Designing a nanobody against a putative gamma-glutamylcyclotransferase

The target is a putative gamma-glutamylcyclotransferase from leotiomyceta, possibly one domain of it: MDSHELSSPSASTELRSPADKMSGQNTCFFYGTLMAPEVFYSVLYGVRIPPKAIRDLHTFTPAILNDHCRHRIRYRDYPAVVPETGYTVRGVYATGLTDDHILKLDRFEGSEYMRVATKVDLMHKVEGREVVREIKDTTVYIFLRHKELDRRSWDFDDFRINKMPMWTRGGLGFGDESRNNSFRND

The starting nanobody, numbered sequentially along its chain: QVQLQESGGGLVQAGGSLRLSCAASGSSSEFYRMGWYRQAPGKQRELVAAINYSGDSNYANSVKGRFTISRDNAANTVYLQMNSLKPEDTAVYYCNVKDVSLGGEPSGYWGQGTQVTVSS

Structure prediction before any mutation:
């Protein structure tokens, strides 16, 4: 009987691994619905807005994933990322993830995605300017069902469709001065 | 606007070496990623090697141990030392550099390409 301890923490002896899980040593790069804080917290904690003490366990840093491309998925409102030479994906580098959080994320993403090791470039602001100086090893959910991608529309029309509607909606209203329409610091 | 000047391509016999250079000039001195890609006839463009501002690099498996990427941040120049060249390294090699605009998405700039031909 080793238990000059209370029996309440006897499970904690076998829960030494919980110390690893409580530290939140894992990270992930998110590029879709999990960038929304309410989705992130709902998946991990079952609530959309947890207490501040919980929110403070995580950091979120804008990041860039190179040689990957974000696609639309047929009949879905959420995106897919797959390896694709020469393209980039903007997303969020999230920290503070325990092993249990990773299990919940894996279940949330399901069989359509696989979590794989990758590198991302972190974006920071220095004196109002975005700079990239830091690289992190992390993981990312890669979409597995390539036949379900809407690749053709992405390669050809995504740039034109996304800019042309904003341009023609008259954000500026001045005809061909739309180069100013190309995202001045509004 | 960013201008890229590539040099160092050409014809070489198998087992030989070439060194590619790409100097970037223009609006920003802070290209967070510079790299080399290649495209052989009938194939898709593929990453050869890339190097970030911090000096971390990665290589395609087919060139590991034979090619070395490096950069000079002060000169905004990226280099690719290609040793032990093989006929399957024959391709057009493209320089790519990326910066981050304030408030914008990352942008990438491509060189016009330089031919590397490795004869057997």
């Amino acid at each position: 009987m080793d238990s000059h301890e209370l029996s309440s923490p006897s499970a904690s002896t076998e829960l030494r691994s919980p110390a690893d899980k409580m530290s939140g040593q894992n990270t992930c790069f998110f590029y879709g619905t999990l960038m929304a804080p309410e989705v992130f917290y709902s998946v991990l904690y079952g609530v959309r807005i947890p207490p501040k003490a919980i929110r403070d366990l995580h950091t979120f840093t804008p990041a860039i994933l190179n040689d990957h491309c974000r696609h639309r998925i047929r009949y879905r409102d959420y995106p897919a990322v797959v390896p694709e030479t020469g393209y980039t994906v903007r997303g969020v580098y999230a920290t503070g993830l325990t092993d249990d959080h990773i299990l919940k994320l894996d279940r949330f993403e399901g069989s359509e995605y696989m979590r794989v090791a990758t590198k991302v470039d972190l974006m920071h602001k220095v004196e109002g300017r975005e700079v990239v100086r830091e690289i992190k090893d992390t993981t990312v959910y890669i979409f597995l069902r390539h036949k379900e991608l809407d690749r053709r529309s992405w390669d050809f029309d995504d740039f034109r469709i996304n800019k042309m509607p904003m341009w023609t909606r008259g954000g500026l209203g001045f005809g061909d001065e739309s180069r100013n329409n190309s995202f001045r610091n509004d | 606007q960013v201008q890229l000047q590539e040099s160092g391509g050409g014809l070489v016999q198998a087992g030989g070496s070439l060194r590619l250079s790409c100097a970037a000039s223009g609006s920003s001195s802070e290209f967070y990623r510079m790299g080399w890609y290649r495209q052989a006839p009938g194939k898709q463009r593929e990453l050869v090697a890339a190097i970030n501002y911090s000096g971390d690099s990665n290589y395609a498996n087919s060139v590991k141990g034979r090619f070395t990427i490096s950069r000079d941040n002060a000169a905004n120049t990226v280099y690719l030392q290609m040793n032990s060249l093989k006929p399957e390294d024959t391709a057009v090699y493209y320089c790519n550099v990326k910066d981050v605009s304030l408030g914008g998405e990352p942008s990438g700039y491509w060189g016009q390409g330089t031919q590397v031909t490795v004869s057997s």

Every structure here, and every verdict on whether binding rises, falls or holds, is computed rather than measured.

Step 1. We change Y to L at position 53, in CDR2, and the variant ranks lower than the starting design, our template. Y53 lies against the target's R133, while the leucine variant cannot be placed reliably. An aromatic face may suit arginine's flat, charged end better than a branched aliphatic group does.

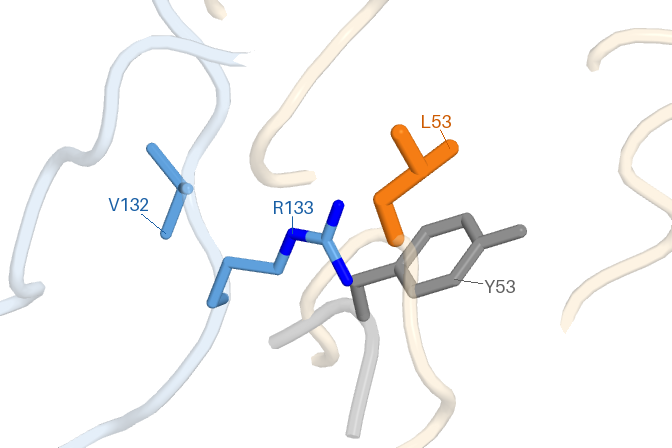
Y to L at position 53 beside target V132 and R133, with the old side chain gray, the new one orange and target residues blue. These views use one predicted model apiece and draw its polar contacts as dashes; some don't hold up in repeat predictions, and the text doesn't count them.

Step 2. R to L at position 33, in CDR1, is computed to be unfavorable. R33 rests on the target's N66 and forms a salt bridge with its D67. Leucine has no charge to offer this polar patch, which may be why no dependable binding mode emerges.

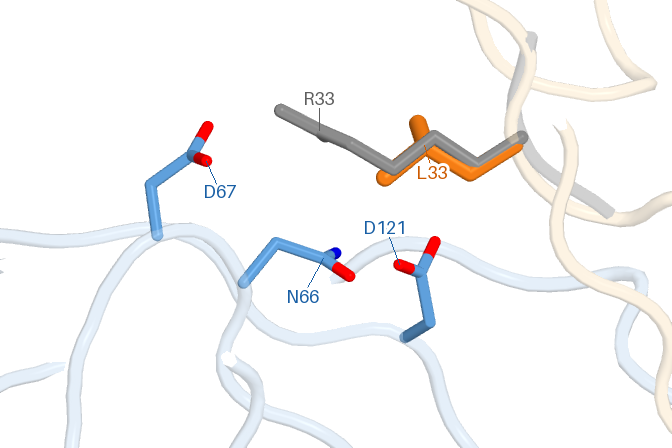
R to L at position 33, overlaid on the template's pose, with target N66, D67 and D121.

Step 3. With N to W at position 52, in CDR2, the modelled interface deteriorates. N52 touches the target's I135, and with tryptophan the nanobody's placement becomes uncertain. Although isoleucine is a hydrophobic neighbor, the large, rigid indole may not fit beside it.

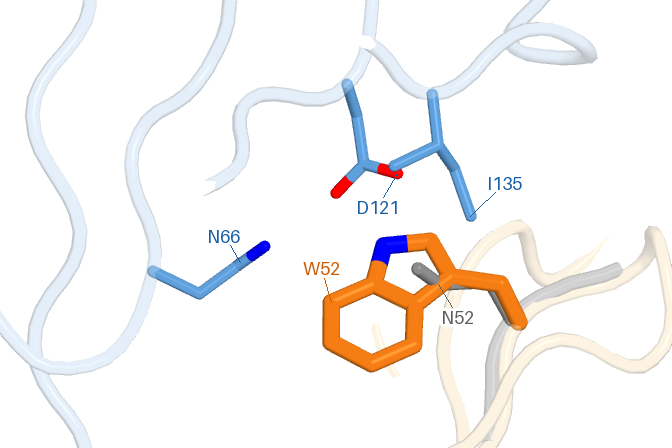
N to W at position 52, overlaid on the template's pose, with target N66, D121 and I135.

Step 4. We pair E to T at position 30, in CDR1, with S to N at position 101, in CDR3, and the result ranks lower. E30 forms a salt bridge with the target's R133, whereas S101 only grazes its E130. The variant's pose is unresolved. Losing the charge pair is a plausible cause, but we cannot separate the two substitutions.

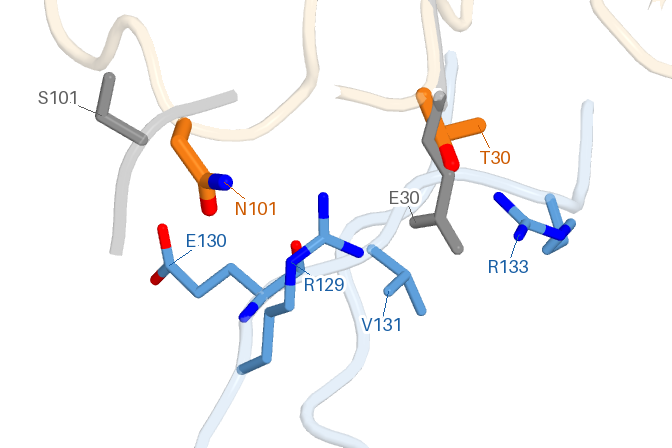
E to T at position 30 and S to N at position 101, overlaid on the template's pose, with target R129, E130, V131 and R133.

Step 5. Next comes Y to F at position 32, in CDR1, which is computed to be unfavorable. Y32 sits against the target's I64, D121 and V132, and the variant has no trustworthy pose. Only a hydroxyl is removed, and no hydrogen bond is assigned to it, so the contacts leave this result unexplained.

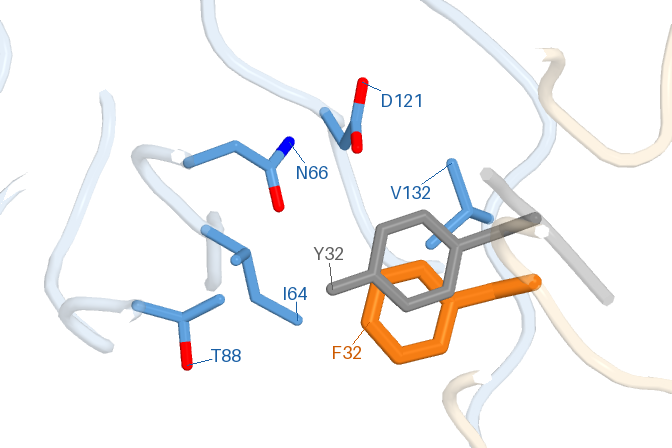
Y to F at position 32, with target I64, N66, T88, D121 and V132.

Step 6. With N to I at position 52, the modelled interface improves greatly, and this becomes the template. Where asparagine touched I135, isoleucine lies along the target strand through V132, R133, E134 and I135. A compact hydrophobic side chain seems to fit where tryptophan did not. Other contacts shift too: the nanobody's R33 now pairs with target D121, its S54 hydrogen-bonds to the backbone of R133, and its framework R45 meets T85. Binder E30 and Y53 both let go of R133, so those contacts are apparently dispensable in this arrangement.

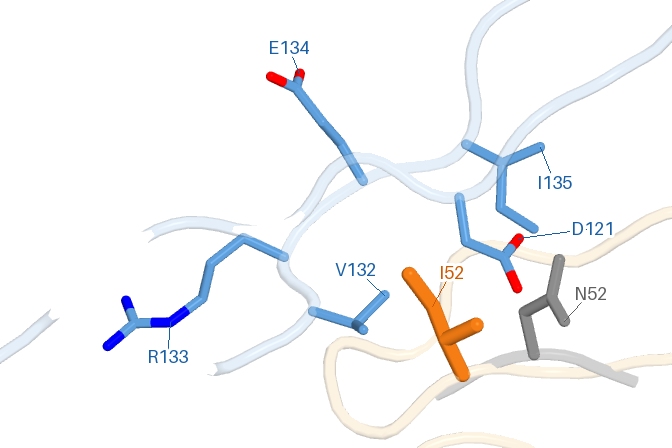
N to I at position 52, with target D121, V132, R133, E134 and I135.

Step 7. R to T at position 33, together with G to Q at position 104 in CDR3, ranks far lower. In the template, R33 contacts target N66 and D121, and the backbone of G104 hydrogen-bonds to target R90. The variant finds no convincing placement. Threonine cannot keep the salt bridge, and glutamine may restrict a loop shape that glycine allows; either could be responsible.

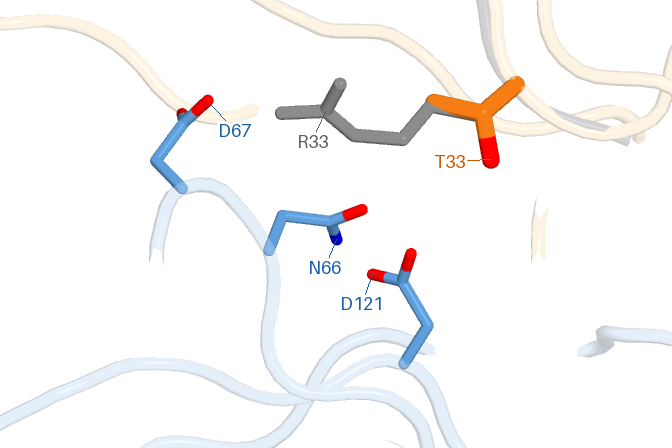
R to T at position 33, overlaid on the template's pose, with target N66, D67 and D121.

Step 8. We try R to N at position 33, and the modelled interface deteriorates. Asparagine hydrogen-bonds to the target's D121, but the salt bridge and the packing against N66 are gone. The nanobody's D56 also loses its hydrogen bond to the backbone of target I135. A neutral donor appears to be an incomplete replacement for arginine's charge and length.

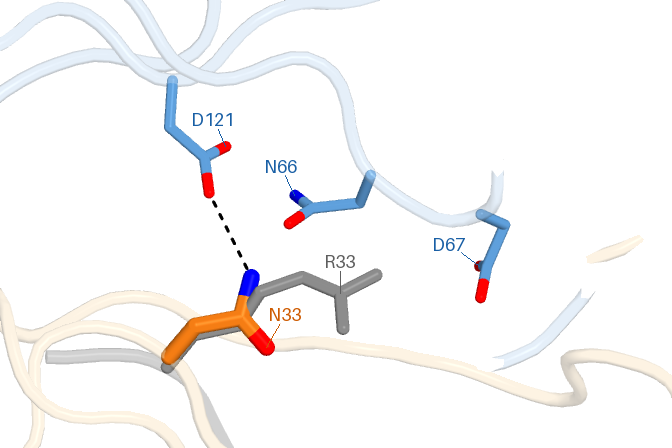
R to N at position 33, with target N66, D67 and D121.

Step 9. P to I at position 106, in CDR3, is computed to be favorable, and we carry it forward. In the template, proline touches the target's I64. Isoleucine keeps that contact and also reaches R90. It probably covers this surface more fully, since arginine's stem, like I64, offers nonpolar carbon to lie against.

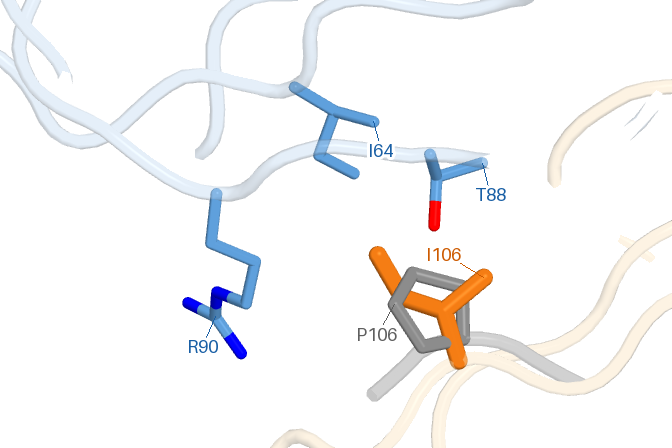
P to I at position 106, with target I64, T88 and R90.

Step 10. Combining I to F at position 52 with K to W at position 98, in CDR3, gives a design that ranks much lower. I52 lies on target V132, E134 and I135, while K98 rests on T88 and hydrogen-bonds to the backbone of G86. With both rings present, the binding mode is uncertain. Crowding at 52 would agree with step 3, but the tryptophan at 98 could equally be the cause.

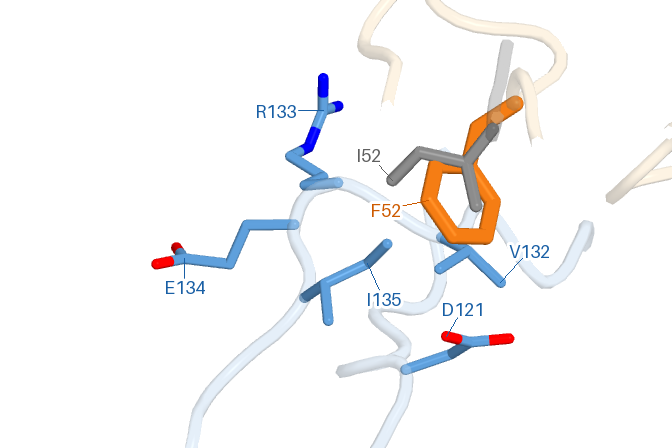
I to F at position 52, with target D121, V132, R133, E134 and I135.

Step 11. R to S at position 33 is computed to be strongly unfavorable. Arginine's contacts with target N66 and D121 give way to a complex that cannot be modelled with confidence. Serine is short and uncharged, and the result again suggests that polarity alone is not enough here.

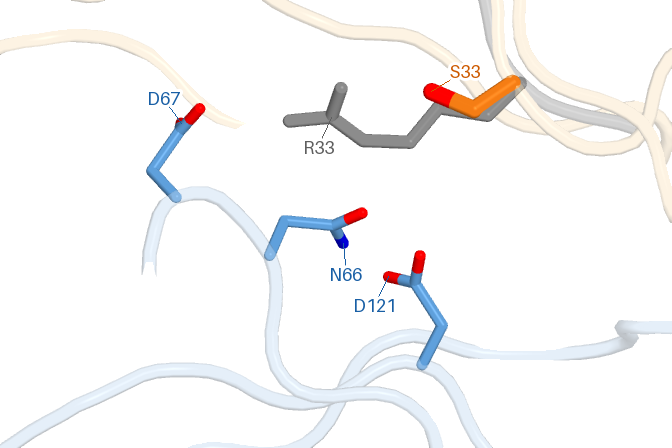
R to S at position 33, overlaid on the template's pose, with target N66, D67 and D121.

Step 12. We return to Y to F at position 32, and the variant ranks about level with the template, so tyrosine stays. Both rings contact the target's I64 and V132, although the nanobody's K98 loses its hydrogen bond to G86. The ring seems sufficient in this setting. Compare step 5: the same substitution can fare differently once the surrounding interface has changed.

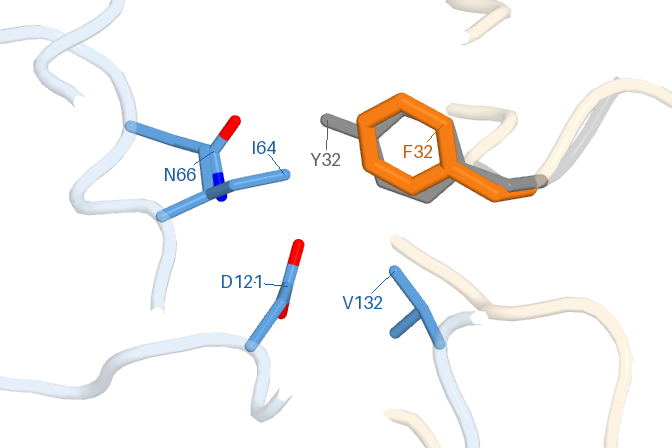
Y to F at position 32, with target I64, N66, D121 and V132.

Step 13. With S to A at position 57 and N to E at position 58, both in CDR2, the modelled interface improves, and both join the template. Residue 57 only brushes the target's I135, before and after. Residue 58 stays against target K119, where a negative charge might help, but no salt bridge appears and the like-charged D121 is close. The nanobody's K98 also gives up its hydrogen bond to G86. The contacts do not clearly explain the gain, and neither substitution can take sole credit.

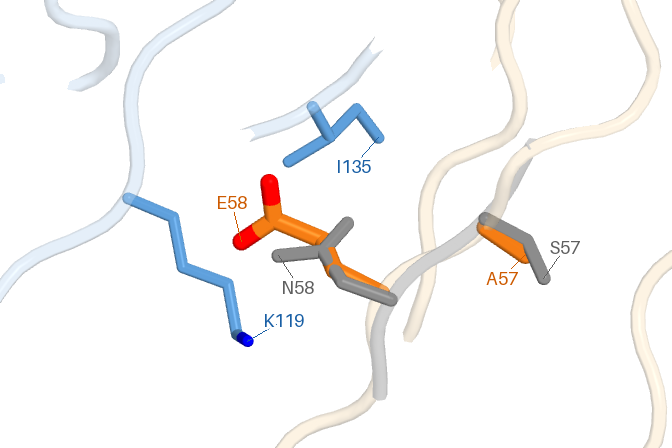
S to A at position 57 and N to E at position 58, with target K119 and I135.

Step 14. When R to L at position 33 accompanies I to T at position 106, the modelled interface deteriorates sharply. R33 contacts target N66 and D121, I106 covers I64 and R90, and the variant has no credible pose. Leucine at 33 was unfavorable alone in step 2, so we cannot tell how much the smaller, more polar threonine adds to the loss.

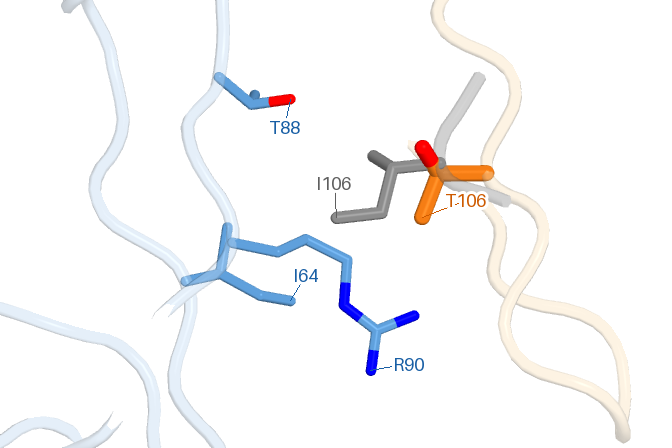
I to T at position 106, overlaid on the template's pose, with target I64, T88 and R90.

Step 15. K to R at position 98 leaves the ranking essentially unchanged, and the template keeps lysine. Lysine rests on the target's T88. Arginine retains that contact, packs against and hydrogen-bonds to N66, and forms a salt bridge with D67. These additions bring no predicted gain, perhaps because the cost of stripping water from charged groups offsets them.

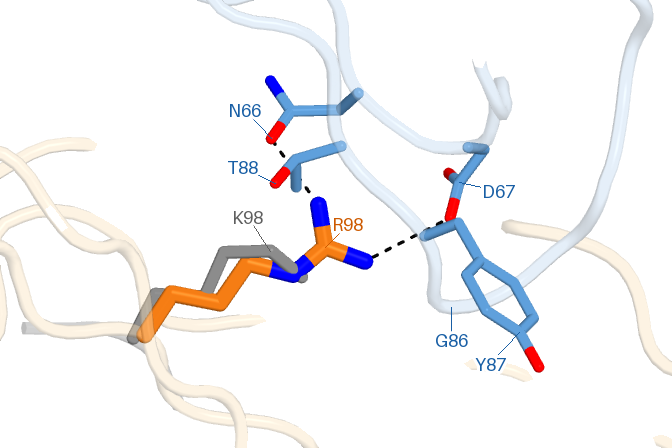
K to R at position 98, with target N66, D67, G86, Y87 and T88.

The best design is the template from step 13, carrying I52, A57, E58 and I106. It ranks far higher than the start, and its interface is predicted with confidence: QVQLQESGGGLVQAGGSLRLSCAASGSSSEFYRMGWYRQAPGKQRELVAAIIYSGDAEYANSVKGRFTISRDNAANTVYLQMNSLKPEDTAVYYCNVKDVSLGGEISGYWGQGTQVTVSS

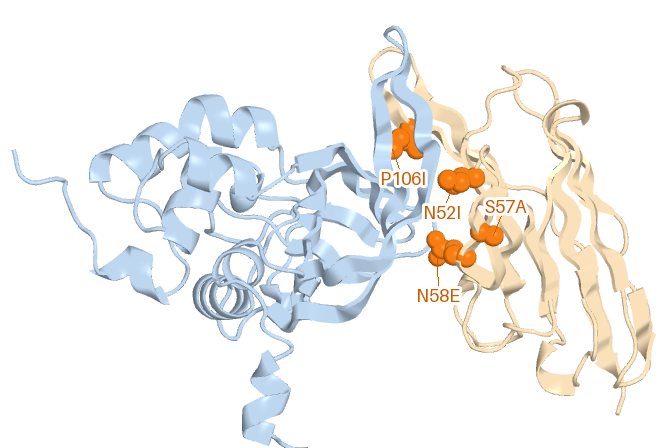
The final complex, with the target pale blue, the nanobody pale orange and side chains that differ from the start shown as orange spheres.

What does this target want? The predictions favor a compact hydrophobic side chain at binder position 52, along the target strand from V132 to I135, with binder S54 and D56 hydrogen-bonding to that strand's backbone. They favor arginine at 33, against target N66 and D121, and isoleucine at 106, over target I64 and R90. Position 32 supplies an aromatic ring to target I64 and V132, with tyrosine the safer choice. Position 98 accepts lysine or arginine, and A57 and E58 are favored as a pair. In the final model, binder E30 pairs with target R129, G104 bonds to R90 through its backbone, and framework Y37 and R45 engage the target loops around D67 and T85.

The predictions argue against short or uncharged residues at 33, and against bulky rings at 52, where only tryptophan was tried alone. They also caution against expecting stronger binding simply because a side chain makes more polar contacts.